The site posed a mixed chemical problem: nonpolar side chains and glycines lay beside exposed backbone on strands and loops, with a few charged residues at the margin. A binder had to cover the greasy surface while satisfying polar groups that would otherwise lose their water. The target was a ChrR-like cupin domain-containing protein from Pseudomonadota, and the binder was a helical miniprotein of 72 residues. No measured affinities support any ranking below; structures and outcomes alike were computed.

Target sequence: MHSKLICAAALMSAAMLAQAAEPPVVALTPTQMKWSSQGGLALPGMEQALLIGAPDKPGPYTIRLKFPAGFKLAPHTHTDSREITILSGSWYTGYGEKTDPAALKKLPAGSFYTEPAGVPHYVEVREPTIIQVSGTGPSGRKFVDPAVEK

Starting binder sequence: MSYEDLAEYEQMVLQKLKELAEKNDYEGFWKYLAMSELGYDPEMIKVIAEAFGISEEETRRKFREYYKKYMA

Co-folded model of the target and the binder:
Amino acid sequence: MHSKLICAAALMSAAMLAQAAEPPVVALTPTQMKWSSQGGLALPGMEQALLIGAPDKPGPYTIRLKFPAGFKLAPHTHTDSREITILSGSWYTGYGEKTDPAALKKLPAGSFYTEPAGVPHYVEVREPTIIQVSGTGPSGRKFVDPAVEK
Amino acid sequence: MSYEDLAEYEQMVLQKLKELAEKNDYEGFWKYLAMSELGYDPEMIKVIAEAFGISEEETRRKFREYYKKYMA
């Protein structure tokens, strides 16, 4: 009797720990965004607002990123798979290890696309743009060597 | 290309590079240029070279060197 009760208690404890990893209850309006130029993945001109978690920490994250007109990202990868929604402006993106202007696809506000883990992609921003990104941290970023990009 | 012809991002980057140069923080200068990715644009290489008195070839060389060190 005691051994079975101990095993049941251990299973309940394991289940409780699994439940503790569930996402928080969140509801935020646009004016509640806390924009910052800081963070482990910061780039010149980019701002970030954290909604859930953080990309440099383990676990699910949802963030918003804000970019100025003229911003570009050469081919790079992330260690996690990311899902992206374009909230305002427009986002020009393509896949591959070399930027190909003819392959850029314009994604206006309302668009959705993915950045699978380890798949190189590149970006061009031609007007002020805000995107929302979800993934599972840590979201390591690595750019392709310029010799290959050439 | 004149300053007012530059995109908002390009203007912001040039202002930051000026601040770093004024502090003689050239390690920070080249790292920031690399992170900005503006060294991929031949016209921006020309603009930066002229603005800071550095040859276009040296500007391009430093961009590639620092990009490999910090980005790739």

In the starting model, three parts of the binder met the target. On helix 1, Glu8, Tyr9 and Met12 lay over the target's Pro44, Gly45, Pro68, Gly70 and Phe71, and Tyr9 also paired backbone to backbone with target Ala69. On helix 2, Tyr32, Met35 and Ser36 covered target Leu43 and Pro44, while in the loop just after it Glu37 and Tyr40 reached target Leu73, Ala74 and Phe143. At the C-terminal end, Tyr67, Met71 and Ala72 met target Phe143, Asp145 and Pro146. This design was the first baseline.

The first mutant combined Glu8→His, Glu37→Asp, Tyr67→His and Ala72→Ile. It ranked far worse than the baseline, which stayed in place. Glu8 had packed against target Pro68, Tyr67 against target Phe143 and Pro146, and Ala72 against target Asp145. Glu37 had touched target Leu73, Ala74 and Phe143, and its side chain had hydrogen-bonded to the backbone of Ala74. The mutant had no reliably modelled pose, so its new contacts could not be read. Asp is shorter than Glu and may have reached that backbone less well, but four edits came together and none could be singled out.

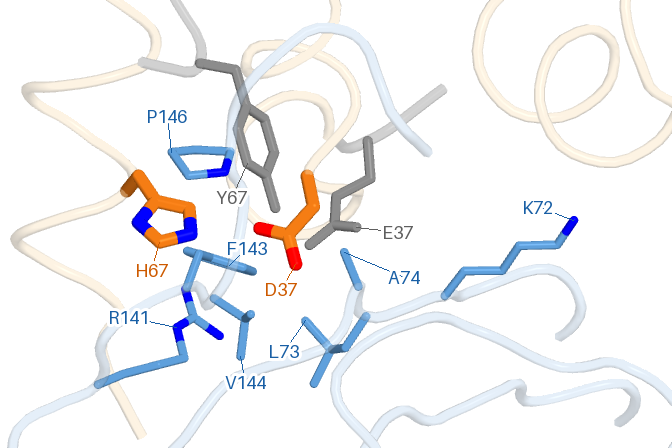
Close-up of Glu37→Asp and Tyr67→His beside target residues Leu73, Ala74, Phe143 and Pro146, with the old side chains gray, the new ones orange and the target's residues blue. In every panel, a dashed line is a polar contact in that particular model; only those that persist from model to model count as bonds in the text.

Next came Ser36→Met + Tyr67→Phe + Lys68→Tyr. The modelled interaction became far weaker, and the baseline was kept. Ser36, on helix 2, had sat against target Pro44; Tyr67, on helix 4, had covered target Phe143 and Pro146; its neighbor Lys68 had only brushed target Asp145. Replacing Lys68 removed a positive charge near that acidic residue, which may have hurt. With no trustworthy placement for the mutant, the shares of the three edits remained unknown.

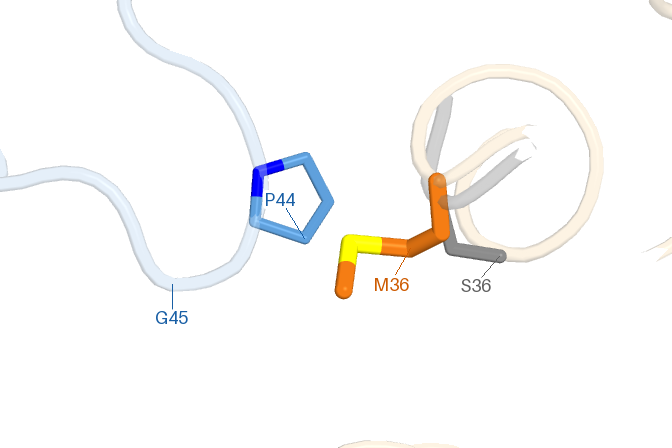
Close-up of Ser36→Met beside target residues Pro44 and Gly45, with the mutant laid onto the baseline's pose.

Another mutant carried Tyr32→Trp, Arg64→Gln, Tyr67→Glu and Met71→Ile. It ranked far lower than the baseline and was not carried forward. Before the change, Tyr32 had covered target Pro44, and Arg64 had made slight contact with target Pro146 and Lys150. Met71 had packed on target Phe143 and joined its backbone to that residue's backbone. Tyr67→Glu put a negative charge where an aromatic ring had faced target Phe143 and Pro146, a likely mismatch with nonpolar surface. The model was too uncertain to show which edit mattered most.

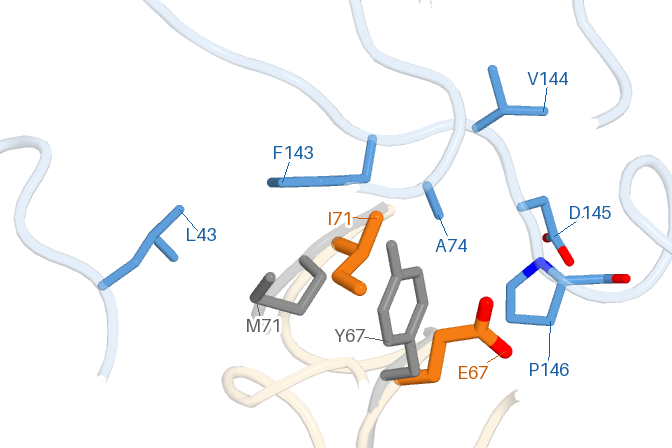
Close-up of Tyr67→Glu and Met71→Ile beside target residues Phe143, Asp145 and Pro146, with the mutant laid onto the baseline's pose.

The mutant with Met35→Leu, Glu37→Gln and Met71→Ser ranked level with the baseline, which therefore stayed. Leu35, on helix 2, kept its contact with target Pro44 but lost the one with target Leu43. Gln37 still hydrogen-bonded to the backbone of target Ala74 and packed on Phe143, though no longer on Leu73 or Ala74. Ser71 kept both the backbone pairing and the packing at target Phe143, while the unedited Ala72 lost target Asp145. The surviving hydrogen bonds may have helped to offset the lost packing.

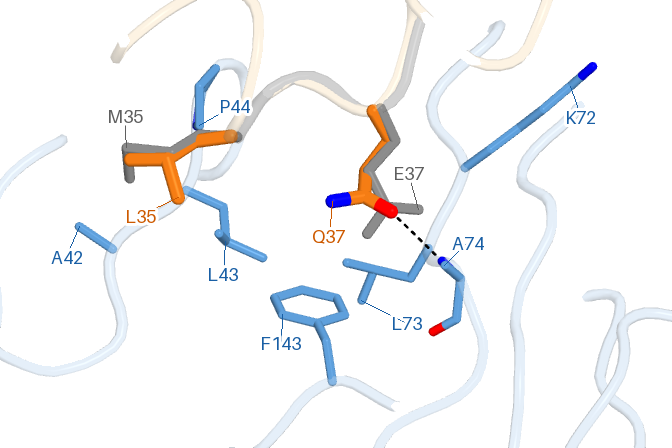
Close-up of Met35→Leu and Glu37→Gln beside target residues Leu43, Pro44, Leu73, Ala74 and Phe143.

Glu8→Met, Glu37→Trp, Met71→Phe and Ala72→Phe were then tested together. The result ranked far worse, and the baseline did not change. These positions had supplied packing on target Pro68, on Leu73, Ala74 and Phe143, and on Asp145, along with the side-chain hydrogen bond from Glu37 to the Ala74 backbone. Trp37 could not replace Glu's charge, and its bulk may have suited the spot poorly. No settled pose emerged, so the blame could not be divided among the four.

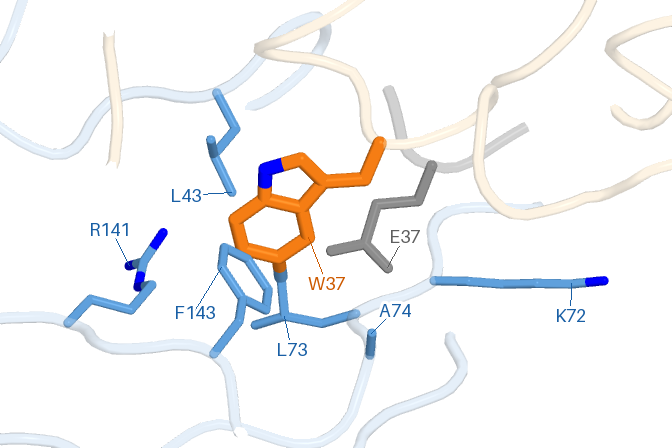
Close-up of Glu37→Trp beside target residues Leu73, Ala74 and Phe143.

A single edit followed at the binder's last residue, Ala72→Leu. This mutant ranked far better and became the baseline, so Leu72 was carried forward. Ala72 had touched only target Asp145; Leu72 packed on Phe143, Asp145 and Pro146. The larger nonpolar side chain probably paid by covering more of the target's nonpolar surface. That gain outweighed some losses elsewhere: Met12 left target Pro44, Tyr40 left Ala74, and Met71 no longer paired with the Phe143 backbone.

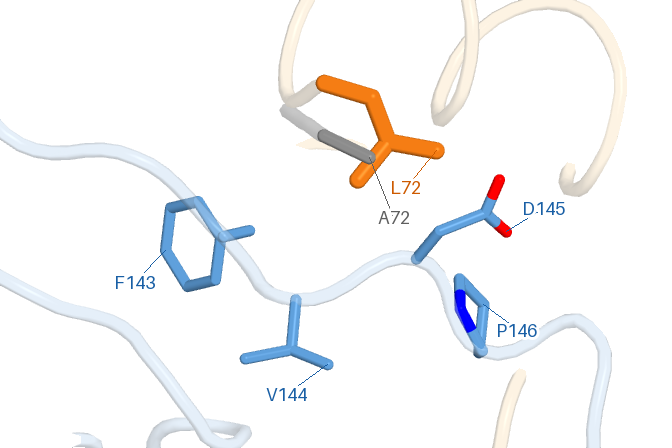
Close-up of Ala72→Leu beside target residues Phe143, Asp145 and Pro146.

Glu37→Gln was next tried alone on the new baseline. The modelled interaction was essentially unchanged, and Glu37 was retained. Gln37 kept the side-chain hydrogen bond to the backbone of target Ala74 and exchanged packing on Leu73 and Ala74 for packing on Phe143. Met12 regained target Pro44 and Tyr40 regained Ala74, while Ser36 lost Pro44. Gln is about as long as Glu and also polar, which probably explains why the swap was tolerated without the charge.

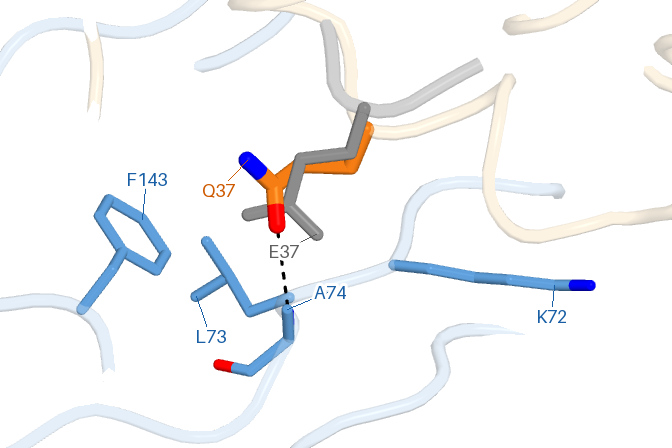
Close-up of Glu37→Gln beside target residues Leu73, Ala74 and Phe143.

Tyr67→Phe, also tested alone, left the ranking about where it was, and the baseline kept Tyr67. On helix 4, both the tyrosine and the phenylalanine packed on target Phe143, and Glu37 gained a contact with that same target residue. The edit removed a hydroxyl but preserved the aromatic ring, and the ring was probably the part that counted here.

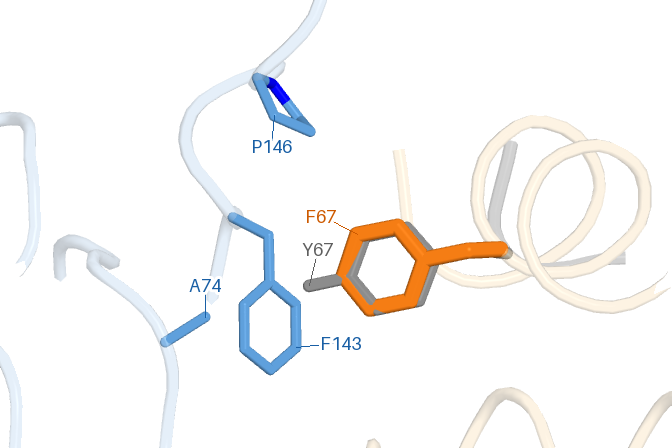
Close-up of Tyr67→Phe beside target residues Ala74, Phe143 and Pro146.

Glu8→Lys was the next single edit, on helix 1. It ranked far below the baseline and was dropped. In the baseline, Glu8 packed on target Pro68 and its side chain hydrogen-bonded to the backbone of target Ala69. Lysine reversed the charge and probably could not reproduce that arrangement. The mutant's pose was not dependable, but because nothing else had changed, the predicted loss belonged to this edit.

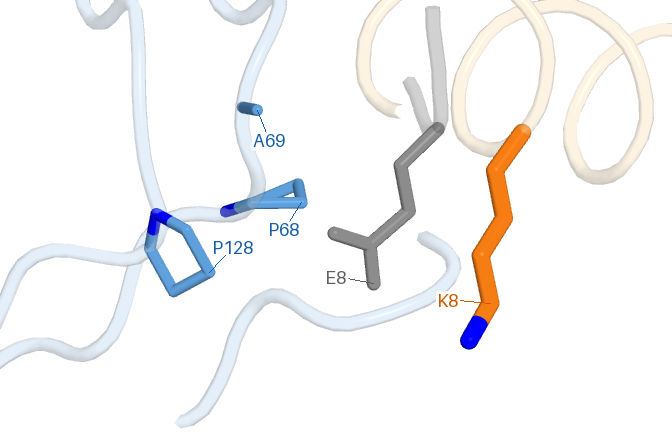
Close-up of Glu8→Lys beside target residues Pro68, Ala69 and Pro128.

The following mutant joined Glu8→Phe, Met71→Asn and Leu72→Lys. The modelled interaction weakened greatly, leaving the baseline as it was. Phe8 could pack but could not supply the side-chain hydrogen bond that Glu8 had made to the target's Ala69 backbone, a likely cost. Met71 had covered target Phe143, and Leu72 had covered Phe143, Asp145 and Pro146; polar Asn and charged Lys took their places. No clear pose was available, and the three effects could not be separated.

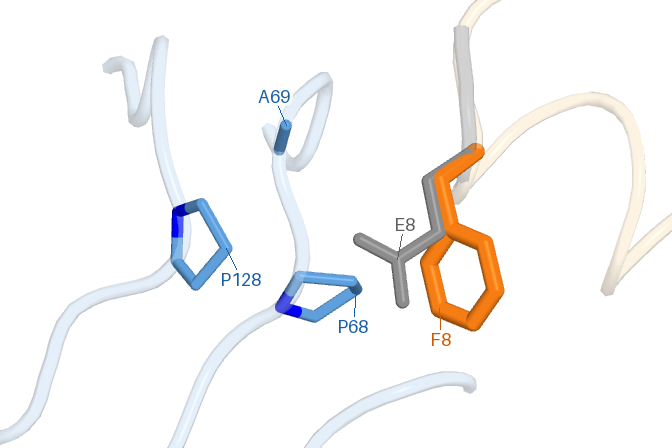
Close-up of Glu8→Phe beside target residues Pro68, Ala69 and Pro128, with the mutant laid onto the baseline's pose.

Glu8→Ala, Glu37→Asp and Tyr67→Met made up the next mutant. It ranked far worse, and the baseline held. Ala8 lacked any side chain able to hydrogen-bond to the target's Ala69 backbone, which probably mattered. Asp37 was a shorter replacement for the Glu that had bonded to the Ala74 backbone, and Met67 gave up the ring that had faced target Phe143. The mutant's placement was too doubtful to rank these possible causes.

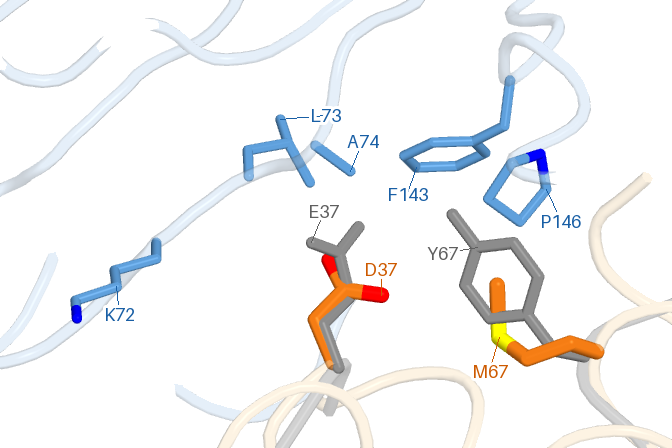
Close-up of Glu37→Asp and Tyr67→Met beside target residues Leu73, Ala74, Phe143 and Pro146, with the mutant laid onto the baseline's pose.

A mutant with Tyr32→Gln, Glu37→Met and Leu72→Val also ranked far lower than the baseline, which was kept. Here the new contacts could be read. Gln32 only grazed target Leu43 and Pro44, where Tyr32 had packed firmly on Pro44. Met37 covered target Leu73, Ala74 and Phe143 but lost the hydrogen bond to the Ala74 backbone, and the smaller Val72 kept only Asp145. Tyr9 lost Pro44 and Gly45, and Met35 lost Pro44, although Met12 and Val13 gained Pro44 and Tyr40 gained Ala74. The lost polar contact may have outweighed the added packing at position 37, but the edits were not isolated.

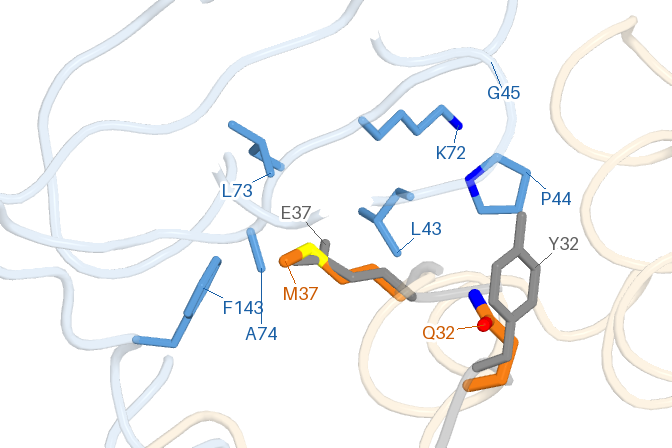
Close-up of Tyr32→Gln and Glu37→Met beside target residues Leu43, Pro44, Leu73, Ala74 and Phe143.

Ala7→Ser, Met12→Leu, Glu37→Gln and Tyr67→Phe were then combined. This mutant ranked better and became the baseline, with all four edits carried forward. Ser7 touched target Ala69 and Gly70 as lightly as Ala7 had. Leu12 moved from target Pro68 to Gly45, and Phe67 stayed on Phe143. Gln37 now hydrogen-bonded to the backbone of both Lys72 and Ala74 and packed on Leu73 and Phe143. Tyr40 gained target Ala74 and Arg64 gained Val148. The additional hydrogen bond was a plausible contributor, though the gain belonged to the set.

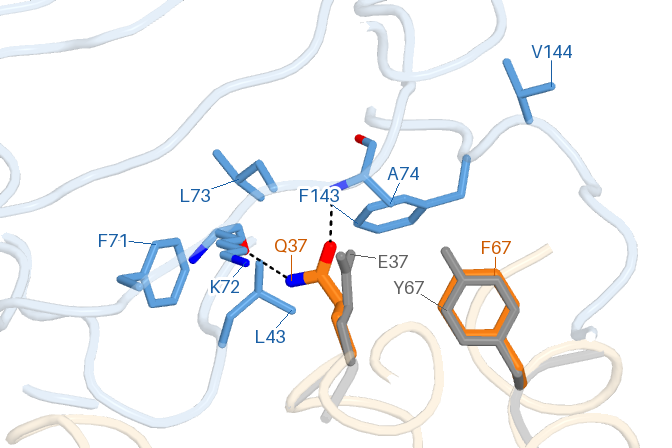
Close-up of Glu37→Gln and Tyr67→Phe beside target residues Lys72, Leu73, Ala74 and Phe143.

Tyr9→Phe + Gln11→Lys + Tyr40→Ile came next. The mutant ranked higher than the baseline and replaced it, so Phe9, Lys11 and Ile40 were carried forward. Phe9 kept every contact of Tyr9: packing on target Pro44, Gly45, Pro68, Gly70 and Phe71, and the backbone pairing with Ala69. The ring therefore seemed to matter more than the hydroxyl. Position 11 had no steady contact before or after. Ile40 kept target Pro146 but lost Ala74. Met71 regained its backbone pairing with Phe143, while Arg64 lost Val148. The contacts did not show which edit brought the improvement.

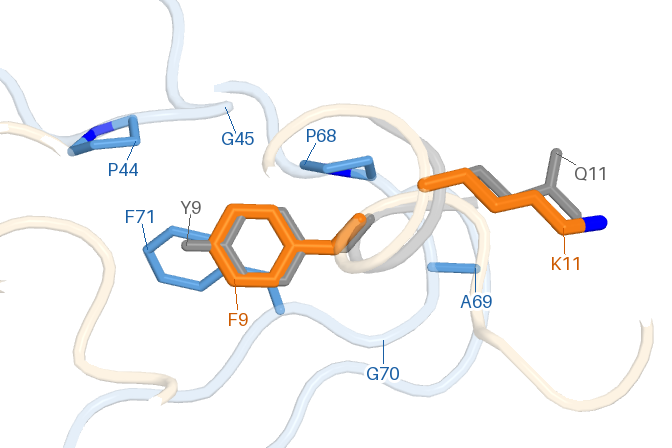
Close-up of Tyr9→Phe and Gln11→Lys beside target residues Pro44, Gly45, Pro68, Ala69, Gly70 and Phe71.

On this baseline, Phe9→Asn, Ile40→Leu, Phe67→Lys and Leu72→His were introduced together. The modelled interaction became far weaker, and none of the edits was retained. Phe9 and Phe67 had placed aromatic rings on nonpolar target surface, the latter against Phe143 and Pro146. Asn and Lys put polar or charged groups there instead, a probable source of trouble. Ile40 had packed on target Pro146, and Leu72 on Phe143 and Asp145. Without a firm pose, the separate costs could not be assigned.

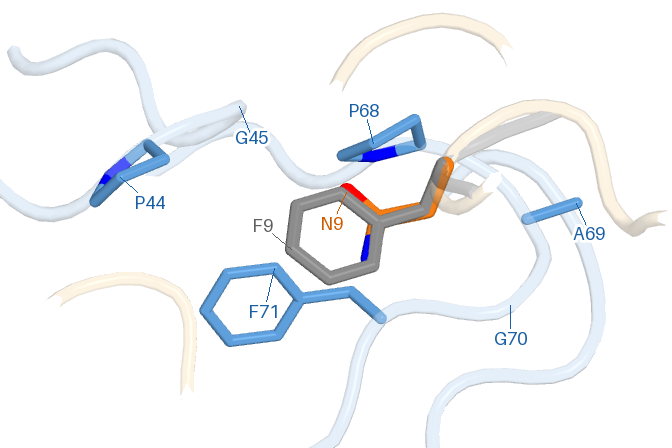
Close-up of Phe9→Asn beside target residues Pro44, Gly45, Pro68, Ala69, Gly70 and Phe71, with the mutant laid onto the baseline's pose.

Leu72→Ala returned the last position to its original residue. The mutant ranked about equal to the baseline, which kept Leu72. Ala72 held its contact with target Asp145 but lost Phe143, while Met71 gained Leu43. The earlier change from Ala to Leu had brought a large predicted gain, so the value of Leu72 appeared to depend on the rest of the interface. The contacts did not explain why it mattered so much less here.

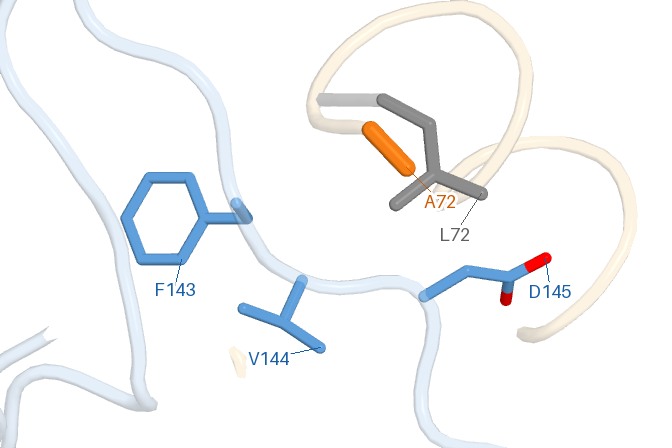
Close-up of Leu72→Ala beside target residues Phe143, Val144 and Asp145.

Glu8→Ile was tested alone and ranked far worse, so Glu8 remained. Glu8 had packed on target Pro68 and Ala69 and hydrogen-bonded through its side chain to the Ala69 backbone; Ile8 only grazed Ala69. Nearby, Phe9 and Leu12 gave up target Gly45 and Met35 gave up Pro44, while Phe9 gained Leu43 and both Leu12 and Val13 gained Pro44. The nonpolar side chain could not make the lost hydrogen bond, the likeliest reason for the decline.

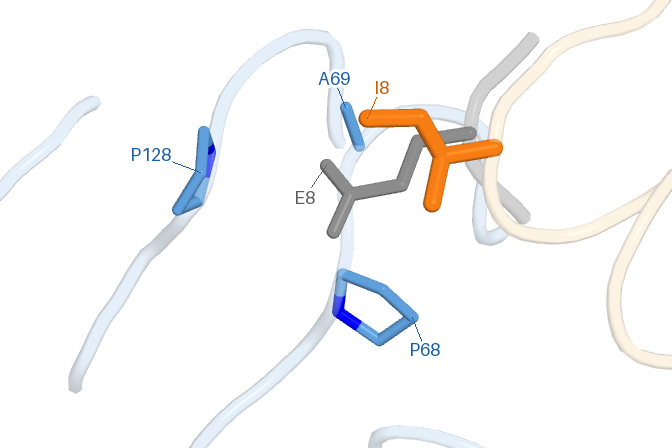
Close-up of Glu8→Ile beside target residues Pro68, Ala69 and Pro128.

Phe9→Met, another single edit on helix 1, ranked far lower than the baseline and was not kept. Phe9 had packed on target Pro44, Gly45, Pro68, Gly70 and Phe71 while pairing through its backbone with Ala69. Methionine is nonpolar too but has no aromatic ring, which suggested that greasiness alone was not enough at this position. The model offered no secure view of what replaced the old contacts.

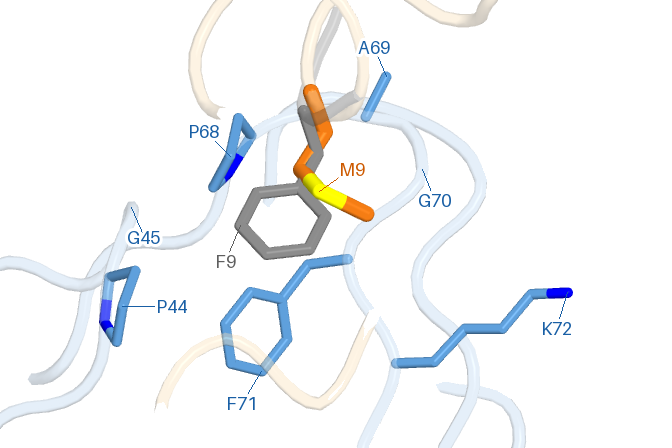
Close-up of Phe9→Met beside target residues Pro44, Gly45, Pro68, Ala69, Gly70 and Phe71, with the mutant laid onto the baseline's pose.

The overall best was thus the mutant that introduced Phe9, Lys11 and Ile40 on top of Ser7, Leu12, Gln37, Phe67 and Leu72. It ranked far better than the starting design.

Final binder sequence: MSYEDLSEFEKLVLQKLKELAEKNDYEGFWKYLAMSQLGIDPEMIKVIAEAFGISEEETRRKFREYFKKYML

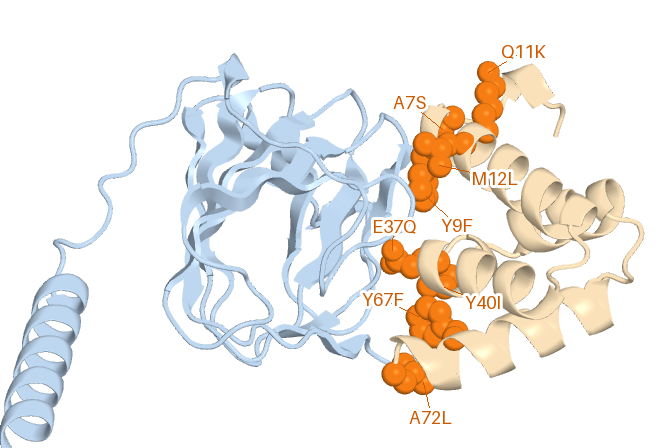
The whole final complex, with the target pale blue, the binder pale orange and the side chains that differ from the start shown as orange spheres.

For this target, the predictions favored an aromatic, nonpolar surface anchored by a few well-placed polar contacts. The clearest requirement was Glu at position 8, beside target Pro68 and Ala69. Lys and Ile each ranked far worse there on their own, and His, Met, Phe and Ala appeared only in combinations that fell just as far. Position 9 favored an aromatic ring over target Pro44, Pro68 and Phe71: Phe served within an improved set, whereas Met alone was strongly disfavored.

Position 37 favored a side chain that could hydrogen-bond to the target's backbone around Lys72 and Ala74. Glu and Gln both suited it, while Asp, Trp and Met occurred only in mutants that ranked far worse, so the case against them was suggestive. Position 67 favored an aromatic ring against target Phe143. Tyr and Phe were equivalent when compared directly; His, Glu, Met and Lys came only in losing combinations, as Phe itself once did.

At position 72, Leu helped greatly in one context and was matched by Ala in another, so nonpolar reach toward target Phe143 was useful but not always decisive. Around target Pro44, Tyr32, Met35 and Ser36 were worth keeping, though no single edit tested them. At position 71, Met kept contact with target Phe143, and Ser was tolerated in one neutral set. What the predictions advised against most firmly was losing Glu8 or the ring at position 9; charge placed against target Phe143 also looked unwise, though it was never tested alone.